The starting design was a 63-residue, three-helix minibinder set against an RNA-binding S4 domain-containing protein from Alphaproteobacteria. None of these binders was made or tested, so all structures and binding outcomes are predictions.

Target sequence: MNEKIRLDTWLWYARFYKSRTLSSKAISSGHLRVNSTKVNKPASKIQIDDVLTINYGNGVRLIQVKNLGSRRGPASEAQELYFDKSTKETTSFDLNSVSEKSNKSANKRPTKKDRRILDKIVAKTLE

Starting binder: SYNMVALARDIVEVLLAVGWLEGKMTEEDFELVKEDSRYFAEEYGYSPEMGVEVLERIIRANQ

In silico complex, binder last:
């Protein structure tokens, strides 16, 4: 039988996003490709062996679906849902790393909200 | 407590993703955020109702 699952649900099961809402927003914002084709519908179906490209703005992950899953389990279970094709050793030593000439990433943080805004909201709520 | 801080942070992250601060959060978005909040609460050992209460407190405190 050719089983399929919603892309937004699978991303959440595999722990690429903390909630299904976040998964859905990432898909509708154009951050996901399935087999090299951009997908904008959170409910799009995927199946075992599909290859996903997840664009994080400052980096890309290439993931192949290994299992569909049945729930969002612990991280060890989530890791069994996919093969990470993008983890060939990143400059295993950033020899570079040898000296992060102080740019722990010359790159600026992504466009997202400043973490300080989040922290301020949380602090105010918990006063 | 640490868990309550973590719960609030997760909820705020979702609120920001749906455009809450920009006035873009629809009623449908809010229902999704409530469901997420229930889930987050349970992961931290709270009742689902506590998740919704924290969500509502965040919104009230920042109006």
């Amino acid at each position: 039988m050719n089983e399929k699952i919603r892309l937004d649900t699978w991303l959440w099961y595999a722990r690429f996003y903390k909630s299904r809402t976040l998964s859905s927003k990432a898909i509708s914002s154009g951050h996901l490709r399935v087999n090299s084709t951009k997908v904008n519908k959170p409910a799009s179906k995927i199946q075992i062996d599909d290859v996903l490209t997840i664009n994080y703005g400052n980096g890309v992950r290439l993931i192949q679906v290994k299992n569909l899953g049945s729930r969002r389990g612990p991280a060890s279970e989530a890791q069994e849902l996919y093969f990470d094709k993008s983890t060939k050793e990143t400059t295993s030593f950033d020899l570079n790393s040898v000296s992060e000439k102080s740019n722990k990433s010359a790159n600026k943080r992504p466009t997202k909200k400043d973490r300080r805004i989040l922290d301020k909201i949380v602090a105010k709520t918990l006063e | 407590s640490y868990n309550m801080v973590a719960l609030a942070r997760d909820i705020v992250e979702v609120l920001l993703a749906v455009g809450w601060l920009e006035g873009k959060m629809t009623e449908e978005d809010f229902e999704l955020v409530k469901e997420d909040s229930r889930y987050f609460a349970e992961e931290y050992g709270y009742s689902p109702e506590m998740g919704v209460e924290v969500l509502e407190r965040i919104i009230r405190a920042n109006q």

The binder spanned two target surfaces. Its V5, A8, R9, V12 and L16 in helix 1, W20 and L21 in the following loop, and the end of helix 3 gathered around the target's C-terminal helix, covering L118, I121, V122, T125 and L126. Nearer the target's N-terminus, binder D10 and E13 formed salt bridges with K18, while V14, D36, Y39 and F40 met the patch around target W12, S19 and T21.

## Mutant 1: positions 13 and 36

In terms of predicted binding, E13->M with D36->T was a large step backward from the current lead, here the starting design. Binder E13 had paired with target K18, and D36 had hydrogen-bonded to target S19 and T21. The mutant could not be placed reliably, suggesting that at least one of these carboxylates helped anchor it.

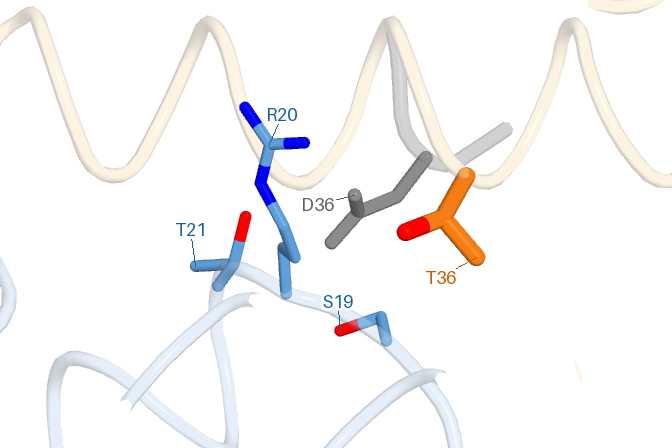
D36->T overlaid on the earlier pose near target S19, R20 and T21, with the old side chain gray, the new one orange and target residues blue. These views use one predicted model apiece and draw its polar contacts as dashes; a bond that most other predictions lack is treated as absent in the text.

## Mutant 2: position 62

The N62->M variant was a weaker predicted binder than the current lead. Methionine rested against target I121 just as asparagine had. Elsewhere, binder A8 reached target L126 and A61 settled against target K124, but binder R9 lost its salt bridge to D119, which may have outweighed those gains.

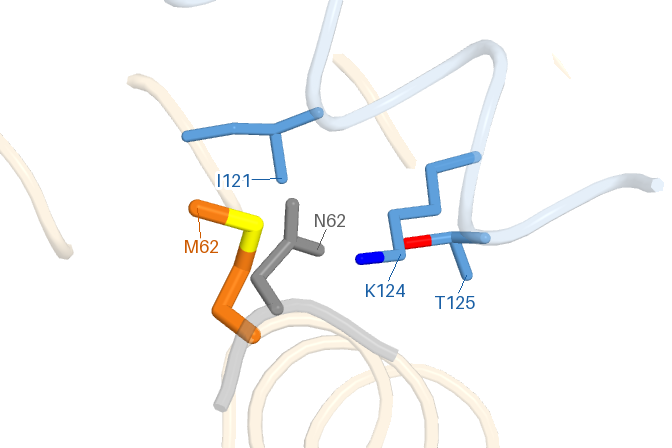
N62->M beside target I121, K124 and T125.

## Mutant 3: positions 14, 16, 21 and 40

The way I read the prediction, combining V14->I, L16->E, L21->R and F40->Y was a heavy loss for binding. No dependable pose emerged. The binder's leucines had covered target L118 and I121, so putting charges on that greasy surface was a plausible cause, though the four effects could not be separated.

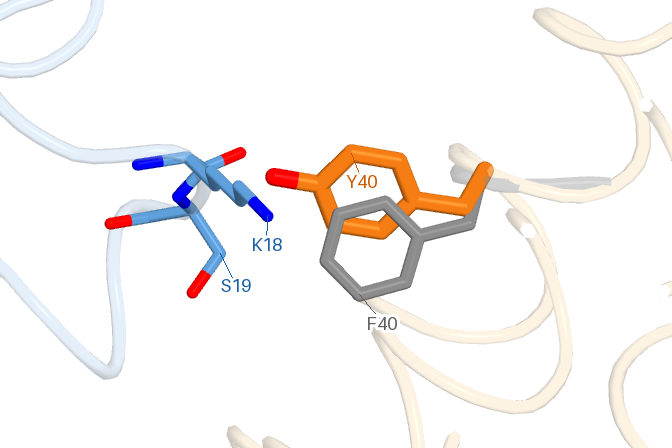
F40->Y overlaid on the earlier pose, with target K18 and S19.

## Mutant 4: positions 9 and 62

With R9->Q and N62->L applied, binding was predicted to be reduced. Binder R9 had lain along target L118 and V122 and paired with D119, whereas the shorter, neutral glutamine only grazed L118. Binder position 62 went from contacting target I121 to just brushing I117, so both sites loosened.

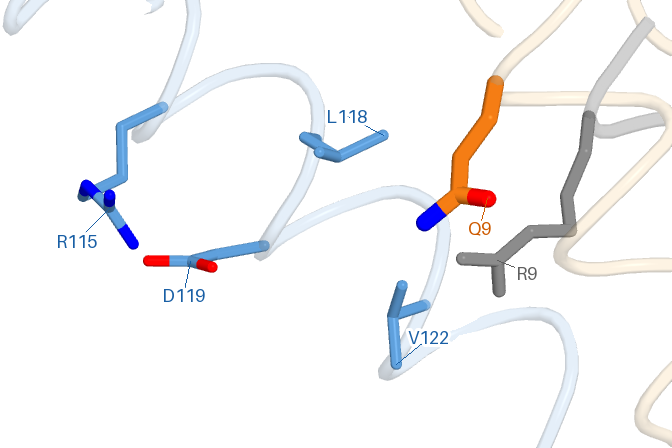
R9->Q among target R115, L118, D119 and V122.

## Mutant 5: positions 20 and 21

When W20->D and L21->N were made, computed binding went down sharply. Both original loop residues had leaned on target I121, and neither replacement held a lasting contact. Small polar groups were probably a poor cover for an isoleucine.

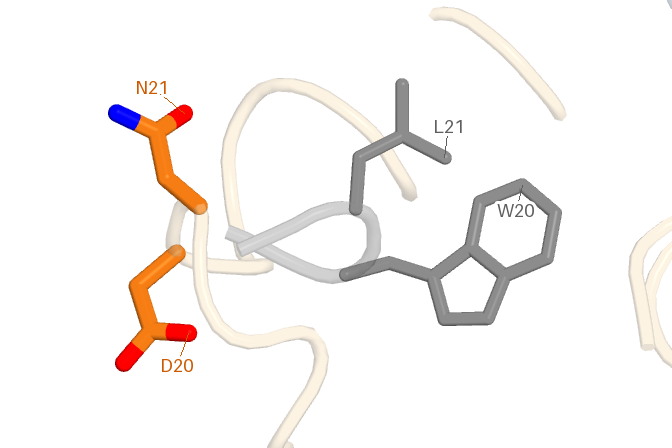
W20->D and L21->N, with the old binder overlaid on the new pose.

## Mutant 6: positions 9, 20, 21 and 58

Benchmarked against the current lead, the variant with R9->S, W20->F, L21->Y and I58->V ranked lower for predicted binding. Binder Y21 and V58 both touched target I121, but F20 found no stable partner and serine gave up the salt bridge to target D119. Binder V12 and N62 also lost I121, suggesting a generally looser grip on that helix.

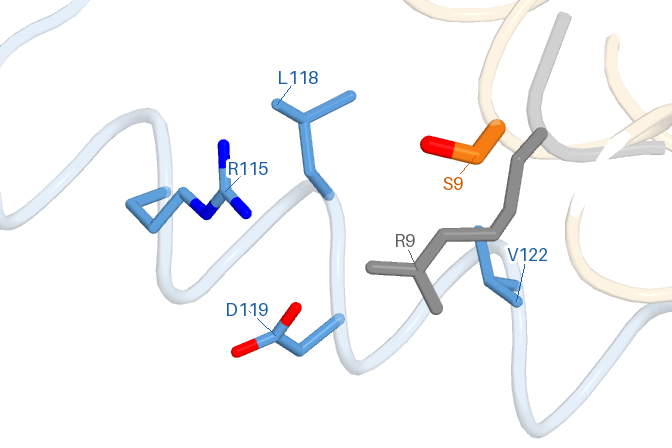
R9->S with target R115, L118, D119 and V122.

## Mutant 7: position 62

In terms of modelled binding, N62->L alone was a step backward from the current lead. Leucine kept the contact with target I121, and binder R57 gained a hydrogen bond to the backbone of target T125. The contacts did not explain the drop.

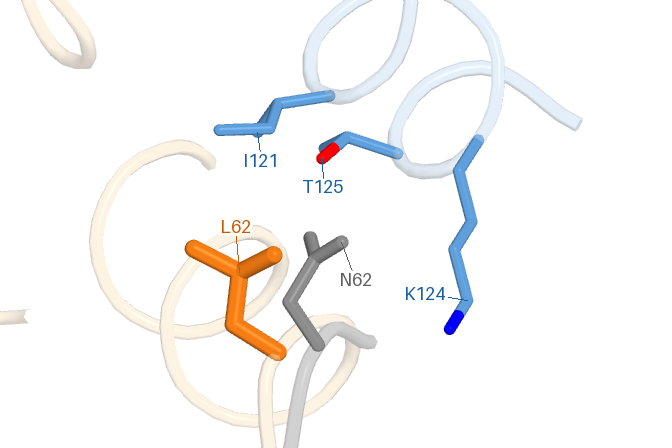
N62->L next to target I121, K124 and T125.

## Mutant 8: positions 40 and 57

The F40->D, R57->I variant was a far weaker predicted binder than the current lead, with no trustworthy pose. Binder F40 had lain over target K18 and S19, and R57 against target T125. An aromatic ring can cover a lysine's aliphatic stem as aspartate cannot, though either substitution might have been responsible.

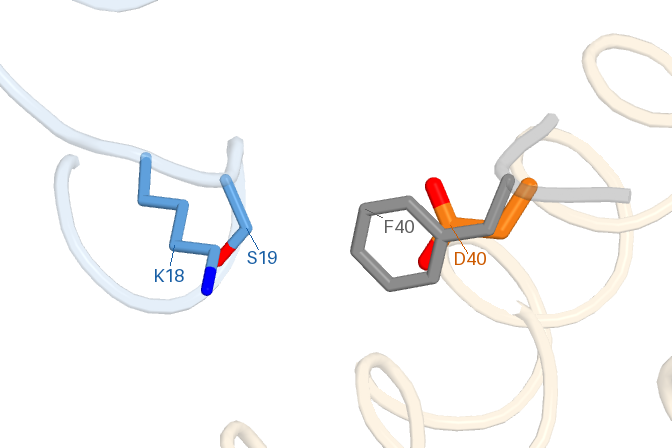
F40->D beside target K18 and S19.

## Mutant 9: positions 16 and 40

As I saw it, L16->V with F40->R was a major loss for predicted binding. The mutant had no clear placement on the target. Valine may have fallen short of target L118, which leucine had reached, and arginine would have brought a positive charge to where the ring had met target K18.

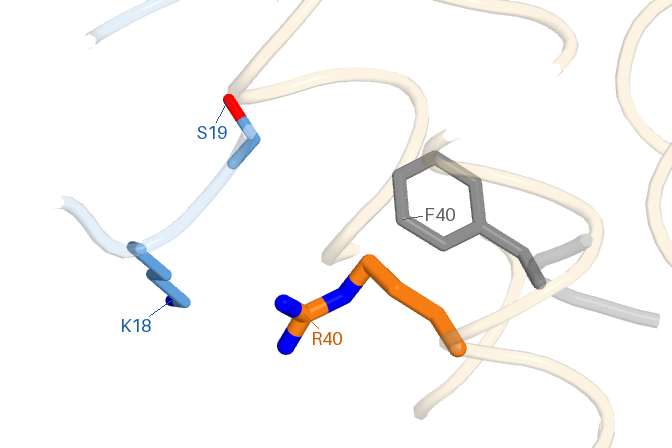
F40->R with target K18 and S19.

## Mutant 10: positions 21 and 36

With L21->M and D36->N applied, expected binding was greatly reduced, and the pose became uncertain. Binder L21 had touched target I121, while D36 had hydrogen-bonded to target S19 and T21. A neutral amide generally accepts hydrogen bonds less strongly than a carboxylate, so I suspected position 36, though it was never changed alone.

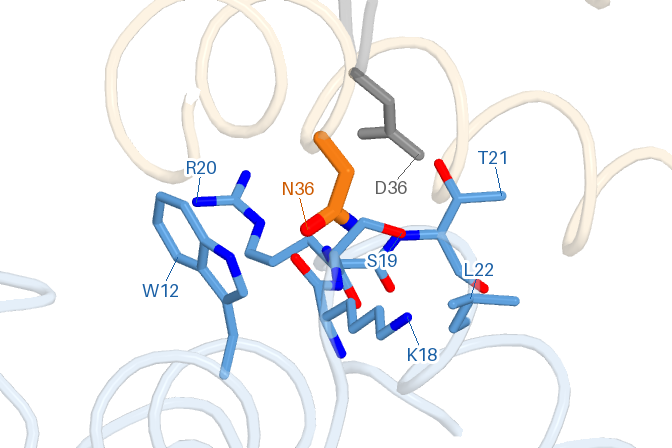
D36->N overlaid on the earlier pose, near target K18, S19, R20 and T21.

## Mutant 11: position 9

Making R9->F sent predicted binding down. The ring contacted target R115, L118, D119 and V122, but could not reproduce arginine's salt bridge to D119. Broader packing at this partly charged edge apparently did not repay the loss.

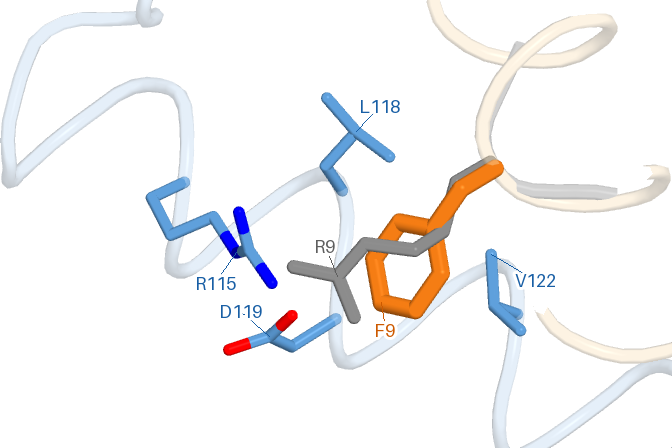
R9->F amid target R115, L118, D119 and V122.

## Mutant 12: positions 8 and 61

Benchmarked against the current lead, the A8->V, A61->V variant ranked higher for predicted binding, and both substitutions were carried forward. Binder A8 had touched only target V122, whereas valine also reached T125 and L126. Binder position 61 traded a backbone hydrogen bond with target K124 for packing against it, and binder R57 and N62 gained hydrogen bonds to T125. Filling space along the target helix probably helped, but neither valine was tried alone.

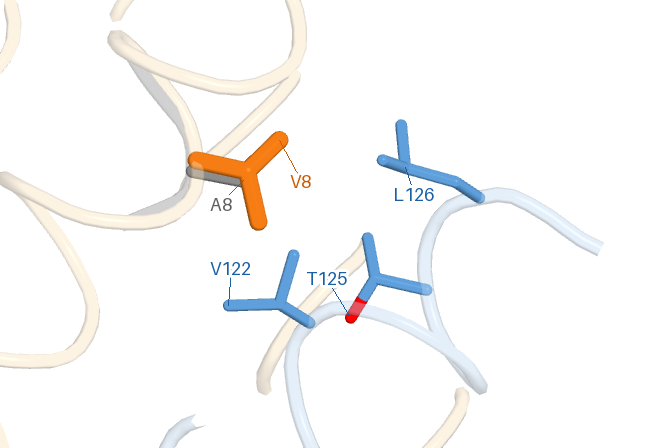
A8->V facing target V122, T125 and L126.

## Mutant 13: positions 14 and 16

For computed binding, V14->I with L16->E was a step back from the current lead. Binder I14 retained valine's contacts with target T21 and L22. E16 still touched target L118, but a carboxylate against that leucine, with acidic target D114 nearby, seemed the likelier problem.

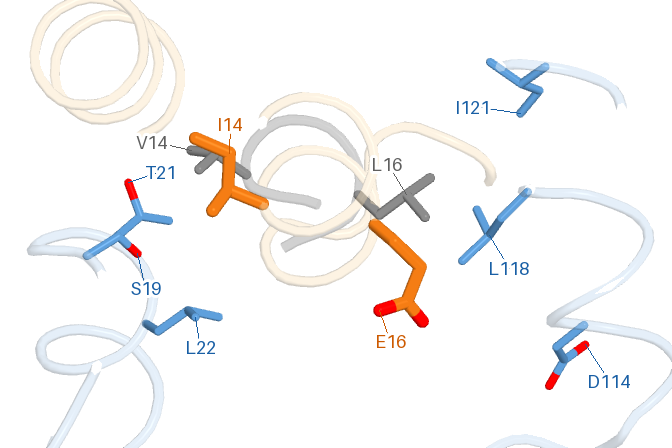
V14->I and L16->E with target T21, L22, D114 and L118.

## Mutant 14: position 39

The Y39->N variant was a stronger predicted binder than the current lead and replaced it. Tyrosine had contacted target W12 and R72, hydrogen-bonding to the latter, while asparagine kept only W12. Binder E43 also lost a salt bridge to target R15. The gain belonged to this one substitution, but the contacts did not account for it.

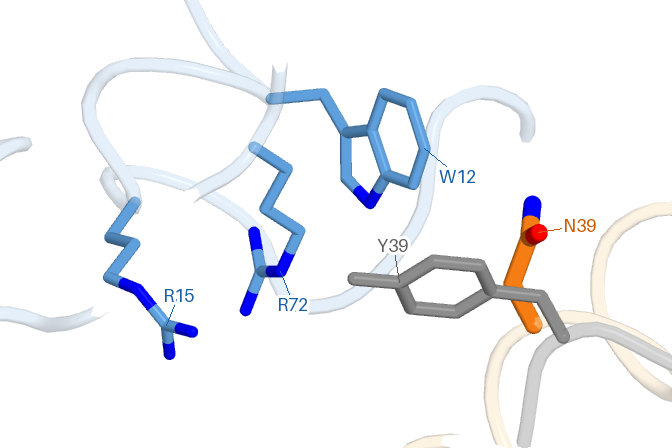
Y39->N near target W12, R15 and R72.

## Mutant 15: positions 5, 9, 12 and 16

The way I saw it, V5->R, R9->H, V12->I and L16->Y together were a gain for predicted binding, and all four joined the current lead. Binder L16 had touched only target L118. Tyrosine kept that contact, extended to K108, R109 and P110, and hydrogen-bonded to D114, its ring and hydroxyl suiting a spot where greasy surface meets polar.

Binder I12 touched target V122 as well as L118 and I121, and R5 kept valine's contact with target L126. Binder H9 sat against target V122, giving up L118 and the D119 salt bridge but also ending arginine's close approach to the like-charged target R115. Tyrosine looked like the main contributor, although no mutant isolated it.

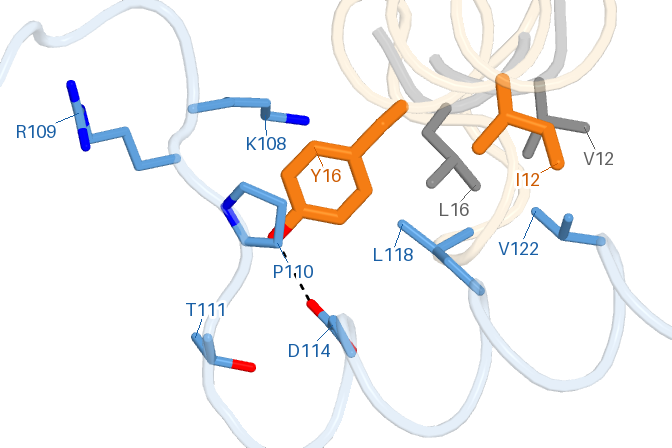
L16->Y and V12->I with target K108, R109, P110, D114, L118 and V122.

## Mutant 16: positions 8, 12, 20 and 57

With V8->I, I12->T, W20->R and R57->Y applied, modelled binding was much reduced. The pose shifted, leaving binder I8 and T12 only skimming the helix their predecessors had gripped. Binder R20 lost tryptophan's contact with target I121, and Y57 stayed on target T125 without arginine's hydrogen bonds to the backbone of T125 and E127. Disrupting several parts of the hydrophobic face at once was the probable cause.

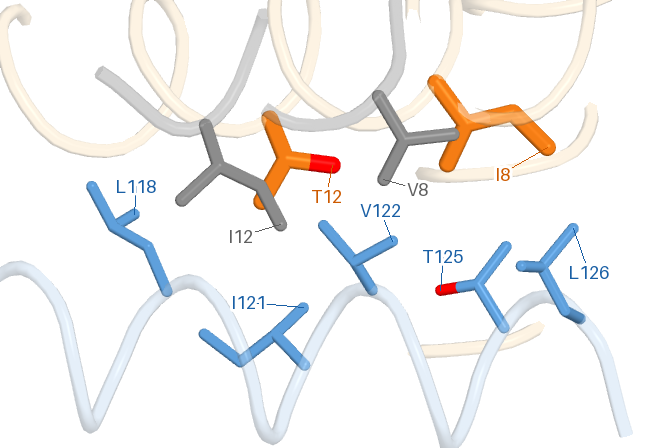
V8->I and I12->T along target L118, I121, V122, T125 and L126.

## Mutant 17: positions 16 and 43

When Y16->E and E43->D were made, predicted binding fell steeply. Binder E16 lost the tyrosine's contacts and placed a negative charge near target D114. Binder E43 had paired with target R15 and R72 in the current lead, and the shorter aspartate held neither. Both repulsion and lost reach could have contributed.

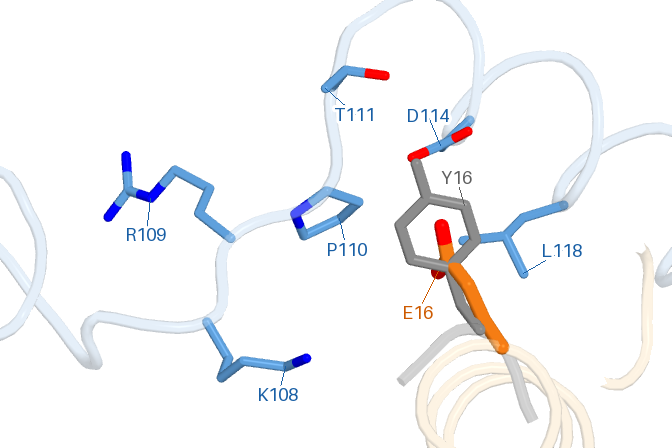
Y16->E beside target K108, R109, P110, D114 and L118.

## What the predictions favored

The best design was mutant 15, predicted to bind far better than the start. It carried V5->R, A8->V, R9->H, V12->I, L16->Y, Y39->N and A61->V.

Final binder: SYNMRALVHDIIEVLYAVGWLEGKMTEEDFELVKEDSRNFAEEYGYSPEMGVEVLERIIRVNQ

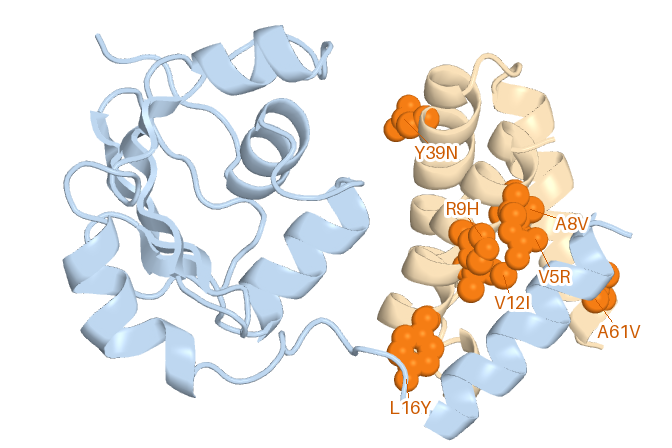
The final complex, with the target pale blue, the binder pale orange and side chains that differ from the start as orange spheres.

Against the target's C-terminal helix, the predictions favored a fitted hydrophobic face made of binder V8, I12, W20, L21, I58 and V61. At its edges, binder Y16 offered a ring and a hydroxyl near target D114, and binder R57 bonded to the target backbone. On the basic N-terminal patch, they favored acids at binder 10 and 13 for target K18, aspartate at 36 for target S19 and T21, and phenylalanine at 40. Glutamate at binder 43 reached target R15 and R72, and asparagine beat tyrosine at 39.

The predictions argued against acids at binder 16, polar or charged replacements at 20 and 21, and changes at 36 or 40, although that evidence came from combined substitutions. Single substitutions also warned against adding grease indiscriminately: phenylalanine at binder 9, and leucine or methionine at 62, each lowered predicted binding.